# Designing a minibinder for eukaryotic translation initiation factor 2D

The target is eukaryotic translation initiation factor 2D from Schizaphis graminum.

Target sequence: MHRTEISVLNTDTKKNLKKKINNIEMTVNNRSGNKKVTLVNNLELYGVDVLKFSKECQHGVAASTTINDIPNAQNRQVQIQGSQVPFVYKLLTDQYKIPAKFIRGHETYIKKQKK

Starting binder sequence: SEEEELSEEEREERERAERELEEFFRNLMREIEEHIRRGDRDEAFELIVIRHQEIRQFLNRSQKRILYRVFQRFIERFDREFERVRRALQ

Here is the predicted structure of the unmutated complex.
Amino acid sequence: MHRTEISVLNTDTKKNLKKKINNIEMTVNNRSGNKKVTLVNNLELYGVDVLKFSKECQHGVAASTTINDIPNAQNRQVQIQGSQVPFVYKLLTDQYKIPAKFIRGHETYIKKQKK
Amino acid sequence: SEEEELSEEEREERERAERELEEFFRNLMREIEEHIRRGDRDEAFELIVIRHQEIRQFLNRSQKRILYRVFQRFIERFDREFERVRRALQ
Repeated sequence: MHRTEISVLNTDTKKNLKKKINNIEMTVNNRSGNKKVTLVNNLELYGVDVLKFSKECQHGVAASTTINDIPNAQNRQVQIQGSQVPFVYKLLTDQYKIPAKFIRGHETYIKKQKK
Repeated sequence: SEEEELSEEEREERERAERELEEFFRNLMREIEEHIRRGDRDEAFELIVIRHQEIRQFLNRSQKRILYRVFQRFIERFDREFERVRRALQ
């Protein structure tokens, strides 16, 4: 008799509560020369509609956006032209009501600005 | 008799997956409601995040077309409920 992968999830509920949570990740990468992009990962793991989110970013910072597929993941990455971590952080915490403890990359951004 | 035609074995597998996903969702909502009732808001949020990630990982690992459609419909339902829960926990 086959055990389905779904059946394993139901039987391992207590064990699964100890798994480490994948956070929303914000990073700023250099593309070429002085140009930067902001990458936002794991939005869909938090129930965020990336099409809507991408448009909100595009309009909010007047910058182009792209939605990238990530291999082996059932969630997509949002790419925003420029260094946009403060806007993204505010959008996630204020509009999407995601607690700051689940969002990474804000502290790294602040540290880089100090140097 | 198009691409949607399923063998008897495939139909039974889809129905089993649907029942197991319904059980998973029902159990999860019950646990979340209990945490909310006890005032354990961070635990409720962590629980729904973990379980949502598990379902999305399942979808990523599925190699069967019939299960992928079941997972996609379930994920859409889950995303709507997750948004509701996120806002209620604020």

All structures and outcomes here come from computed predictions, not from measurements.

1. Problem: How does the starting binder fare with Ile50Glu in helix 2 and Arg73Glu in helix 3? Solution: The candidate ranks better, and both swaps are carried forward. Ile50 lies against target Leu17 and Ile21, whereas Glu50 meets target Lys19, whose positive charge may suit an acid. Position 73 makes no lasting contact in either form, but neither swap can be credited alone.

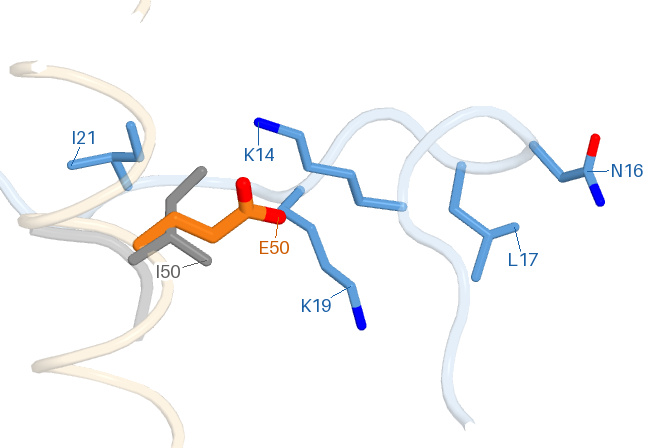
Ile50Glu, with the old side chain gray, the new one orange, and target Lys14, Asn16, Leu17, Lys19 and Ile21 blue. These views use one predicted model apiece and draw its polar contacts as dashes; the text counts only contacts that most of the models share.

2. Problem: What follows from Leu67Ser in helix 3? Solution: Predicted affinity is far lower. Leu67 has no stable contact with the target, yet with serine the binder cannot be placed reliably. The hydrophobic leucine may support the binder's own fold.

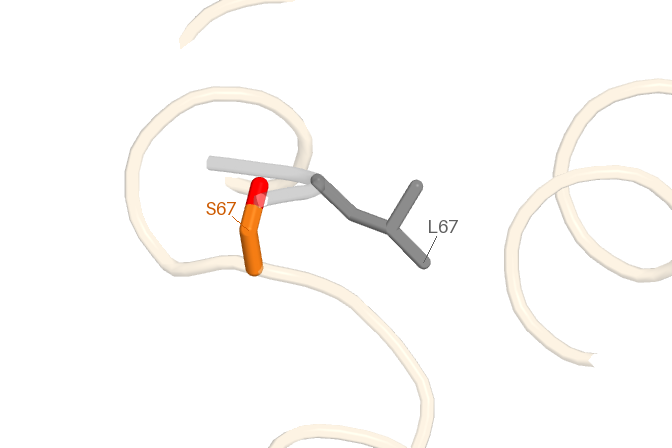
Leu67Ser, with no target residue near enough to draw.

3. Problem: What does reversing a charge in helix 1 with Glu23Arg do? Solution: The candidate underperforms in silico. Glu23 only grazes target Asn10, while arginine rests against it, and binder Glu20 gains a hydrogen bond to the same residue. These added contacts do not explain the decline.

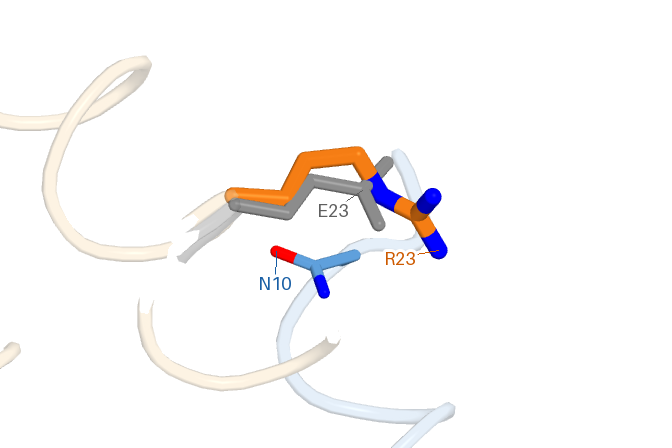
Glu23Arg beside target Asn10.

4. Problem: How do Asn60Tyr, in a loop, and Ser62Tyr, in helix 3, perform together? Solution: The pair ranks worse. Tyr60 turns a light touch on target Asn72, Ala73 and Gln74 into fuller contact and hydrogen-bonds to the Asn72 backbone. Position 62 loses its faint contact with target Glu5, and binder Glu50 leaves target Lys19. Either swap could be responsible.

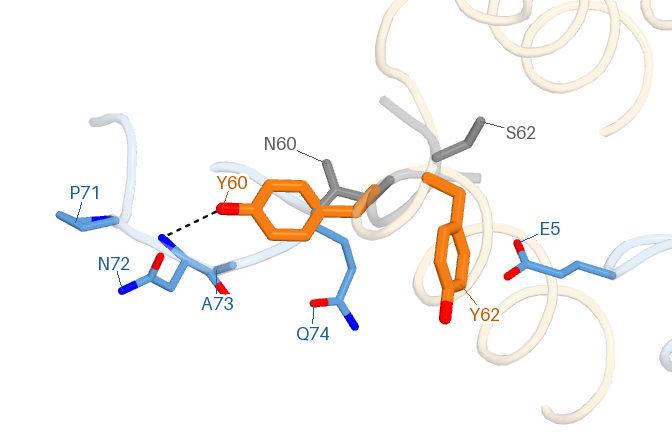
Asn60Tyr and Ser62Tyr with target Glu5, Pro71, Asn72, Ala73 and Gln74.

5. Problem: What is the effect of Arg16Tyr in helix 1? Solution: It is predicted to be damaging. Arginine contacts target Thr4, while tyrosine lies against target Arg3 and Ile6 instead. A flexible, charged side chain may suit this end of the target better than a rigid ring.

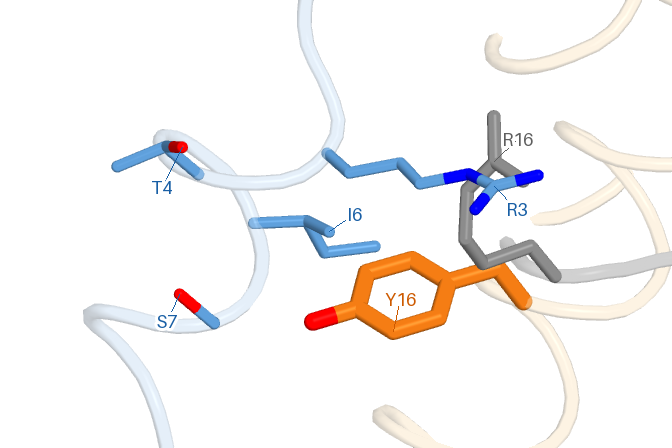
Arg16Tyr with target Arg3, Thr4, Ile6 and Ser7.

6. Problem: How does the loop respond to Asn60His? Solution: The swap is predicted to be tolerated, ranking about level with the best design so far, and is not kept. Asparagine skims target Asn72, Ala73 and Gln74, whereas histidine settles against Gln74. Closer contact with this target loop seems to bring little by itself.

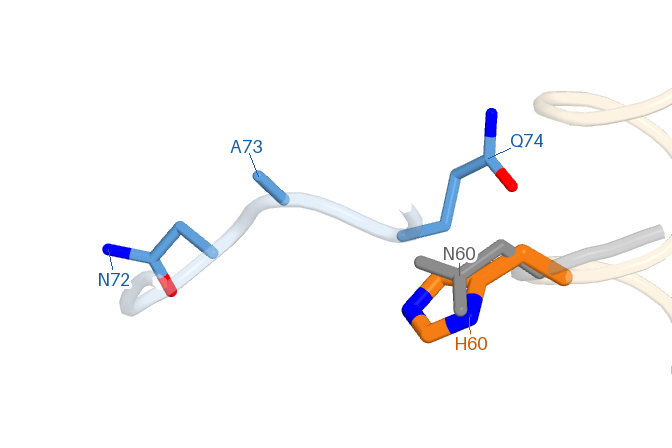
Asn60His next to target Asn72, Ala73 and Gln74.

7. Problem: What happens when Glu20Asp shortens an acid in helix 1? Solution: Predicted affinity is lower. Aspartate keeps the hydrogen bonds to target Thr4 and Asn10 and the contact with Ile6, but trades packing against Thr4 for Ser7. Binder Asp79 also loses target Gly47. Glutamate's extra reach may seat the binder better.

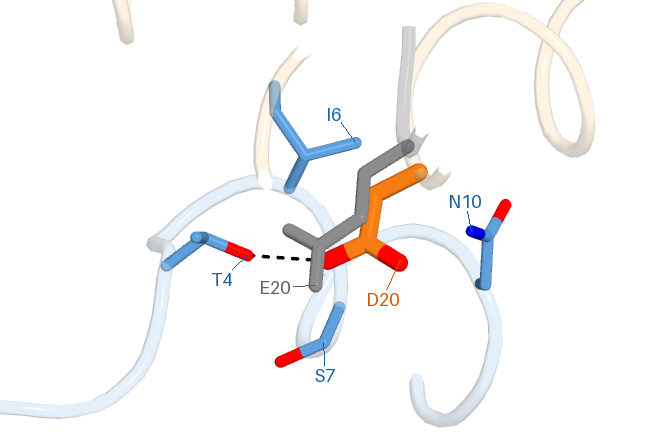
Glu20Asp with target Thr4, Ile6, Ser7 and Asn10.

8. Problem: What comes of adding a hydroxyl in helix 2 through Phe45Tyr? Solution: The candidate ranks worse. Phe45 nestles among target Tyr46, Ile98, Pro99 and Phe102. Tyrosine gains a hydrogen bond to the backbone of target Lys97 but gives up Tyr46 and Ile98, suggesting that this hydrophobic patch prefers a wholly nonpolar ring.

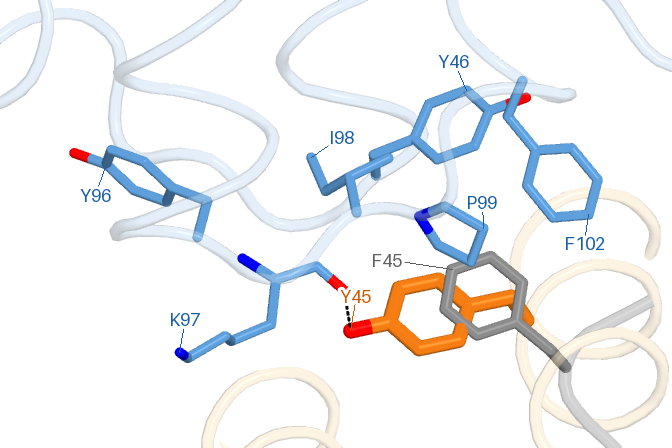
Phe45Tyr among target Tyr46, Tyr96, Lys97, Ile98, Pro99 and Phe102.

9. Problem: How does removing a charge from helix 2 with Glu46Gln turn out? Solution: Predicted affinity is about unchanged, and Glu46 stays. Glutamate forms a salt bridge with target Lys101 and touches Phe102, while glutamine contacts target Ile21, as binder Glu50 now does too. The salt bridge appears replaceable.

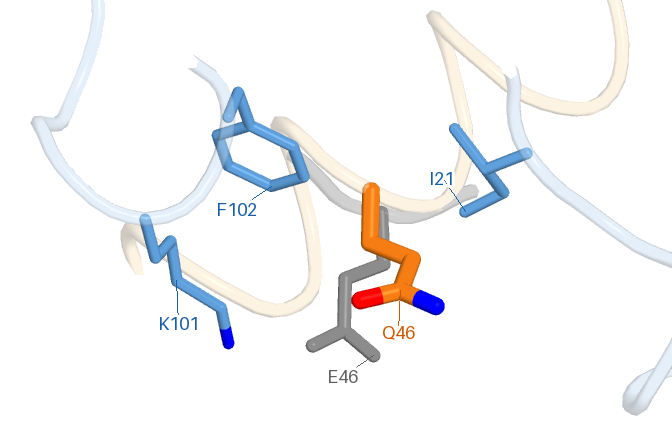
Glu46Gln with target Ile21, Lys101 and Phe102.

10. Problem: What results from Glu20Leu in helix 1 with Glu46Asp in helix 2? Solution: The combination underperforms in silico. Leu20 still touches target Ile6, but its side chain cannot hydrogen-bond to Thr4. The shorter Asp46 keeps the salt bridge to target Lys101 but no longer reaches Phe102. Either loss could matter.

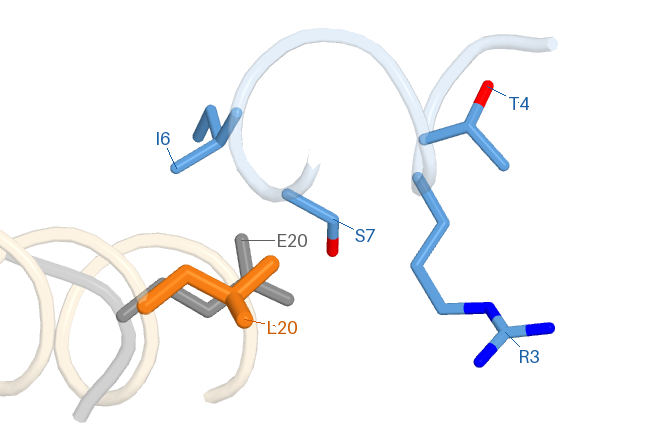
Glu20Leu with target Arg3, Thr4, Ile6 and Ser7.

11. Problem: What if Glu46Asp is paired with Leu21Ile in helix 1? Solution: This candidate ranks far worse. Beforehand, Leu21 touches target Ile6, and Glu46 engages target Lys101 and Phe102. Afterward, no dependable binding arrangement emerges. Isoleucine branches close to the backbone and may disturb the helix, though it is not tested alone.

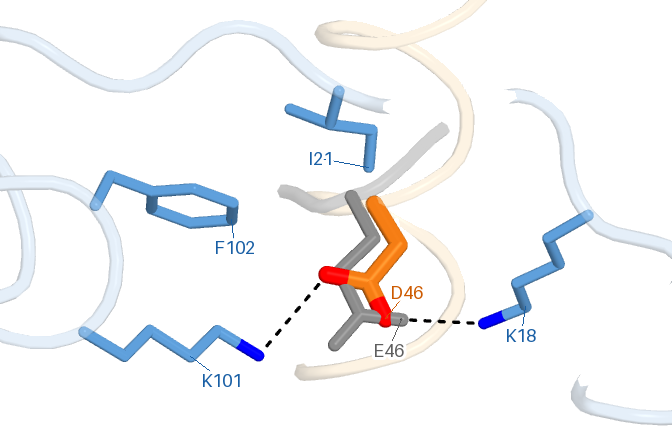
Glu46Asp with target Lys18, Ile21, Lys101 and Phe102.

12. Problem: Where do Glu20Pro in helix 1 and Phe45Tyr in helix 2 leave the design? Solution: Together they are predicted to be damaging. Proline, which tends to strain helices, loses the hydrogen bond to target Thr4, and Tyr45 again parts from target Tyr46. The binder moves, and its Glu46 loses the salt bridge to target Lys101. Since Phe45Tyr ranks worse alone, proline's share is unclear.

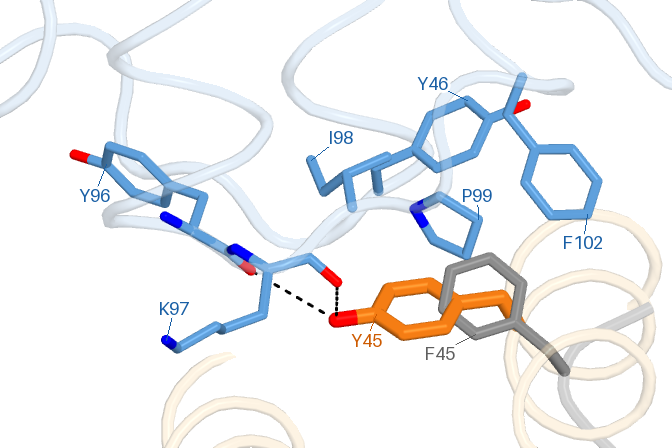
Phe45Tyr with target Tyr46, Tyr96, Lys97, Ile98, Pro99 and Phe102.

13. Problem: What is the effect of Arg56Phe in helix 2? Solution: Predicted affinity is far higher, and this candidate becomes the best design so far. Arg56 contacts target Glu44 and Gln74, while Phe56 lies against target Glu44, Leu45 and Asn75. The ring plausibly covers the nonpolar Leu45 better than a charged group can. The binder also repositions: its Arg41 hydrogen-bonds to the backbone of target Lys97, its Asp42 meets target Pro99, and its Glu50 leaves target Lys19.

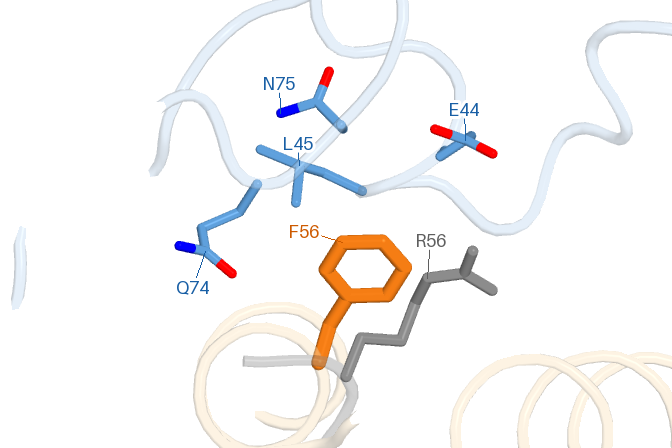
Arg56Phe with target Glu44, Leu45, Gln74 and Asn75.

14. Problem: How do Glu50Arg in helix 2 and Asn60Phe in the loop fare? Solution: They underperform in silico by a wide margin. Arg50 keeps Glu50's contact with target Ile21 and adds hydrogen bonds to the backbone of target Leu17 and Lys19. Phe60 reaches target Gln74, where Asn60 has no firm contact. However, the binder shifts, and its Arg41 and Lys64 lose their bonds to the backbone of target Lys97 and Gln74, respectively. A positive charge may be unwelcome beside the lysine-rich stretch around target Lys19, but the two swaps cannot be separated.

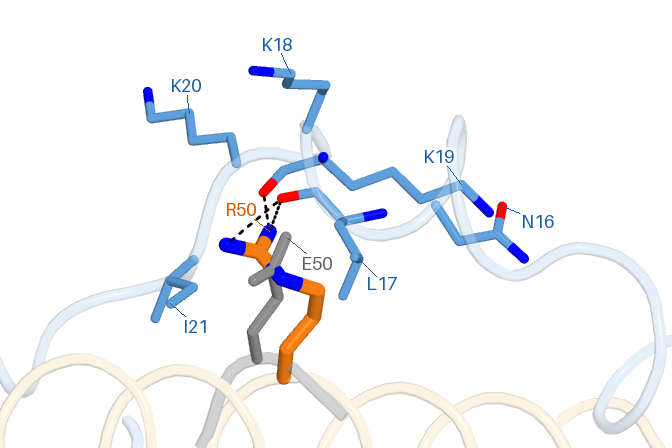
Glu50Arg alongside target Asn16, Leu17, Lys18, Lys19, Lys20 and Ile21.

15. Problem: What does Arg41Val do in helix 2? Solution: It is predicted to be severely damaging. Valine cannot replace arginine's hydrogen bond to the backbone of target Lys97 and finds no lasting partner. The binder sits differently, losing its salt bridge to target Lys101 and its bond to target Gln74. Arg41 may help hold the whole orientation.

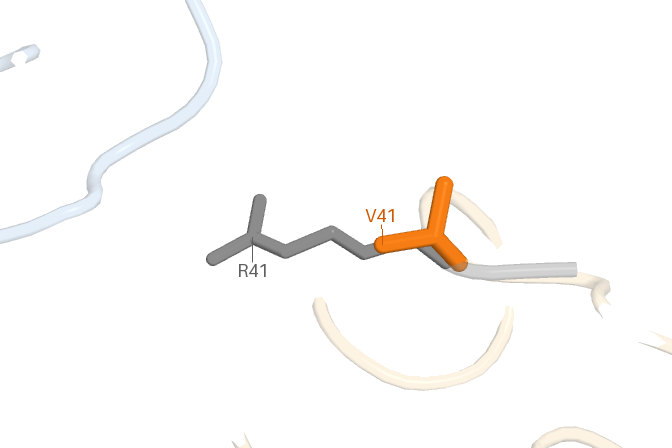
Arg41Val, with the old binder overlaid on the new pose and no target residue near enough to draw.

16. Problem: What happens with Ile48Leu and Glu54Arg, both in helix 2? Solution: The candidate ranks worse. Position 48 has no consistent target contact either way. Glu54 brushes target Asn16, and Arg54 only skims target Leu9, Thr13, Asn16 and Lys18. Repulsion from that lysine is possible, but such faint contacts leave the cause open.

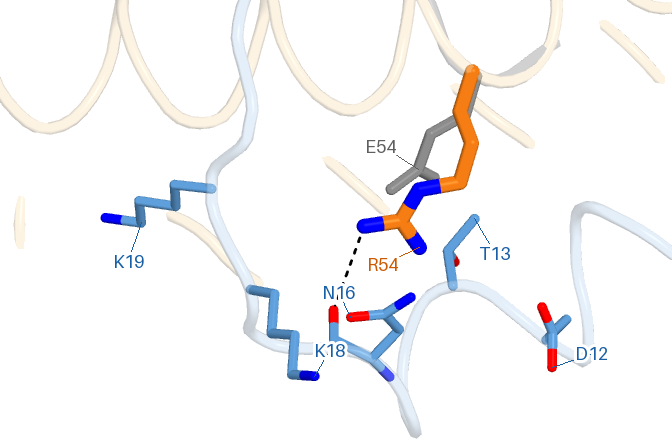
Glu54Arg with target Asp12, Thr13, Asn16, Lys18 and Lys19.

The best design overall is candidate 13, which carries Ile50Glu, Arg56Phe and Arg73Glu. It ranks far better than the start, and its interface is predicted with confidence.

Final binder sequence: SEEEELSEEEREERERAERELEEFFRNLMREIEEHIRRGDRDEAFELIVERHQEIFQFLNRSQKRILYRVFQEFIERFDREFERVRRALQ

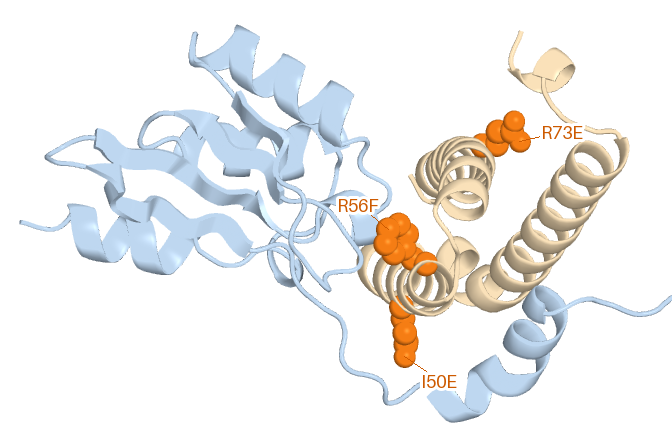
The final complex, with the target pale blue, the binder pale orange, and the Ile50Glu, Arg56Phe and Arg73Glu side chains as orange spheres.

The predictions favor an interface carried by binder helix 2, with a nonpolar aromatic ring at both 45 and 56. Phe45 sits among target Tyr46, Ile98, Pro99 and Phe102, and Phe56 covers target Glu44, Leu45 and Asn75. Between them, binder Val49 touches target Tyr46, while binder His52 and Gln53 hydrogen-bond to the backbone of target Leu45 and Asn22. Helix 3 adds contacts around target Gly47 and Gln74.

The predictions also favor a long hydrogen-bond donor at binder position 41, glutamate or glutamine at 46, and keeping Arg16, Glu20, Glu23 and Leu67. Glutamate at 50 and 73 and leucine at 21 are supported only by paired swaps.

They argue against a hydroxyl on the ring at 45, a short nonpolar residue at 41 and a small polar one at 67. Less certainly, they disfavor aspartate at 46, arginine at 50 or 54, and tyrosine or phenylalanine at 60. An added contact or hydrogen bond does not by itself mean higher predicted affinity for this target.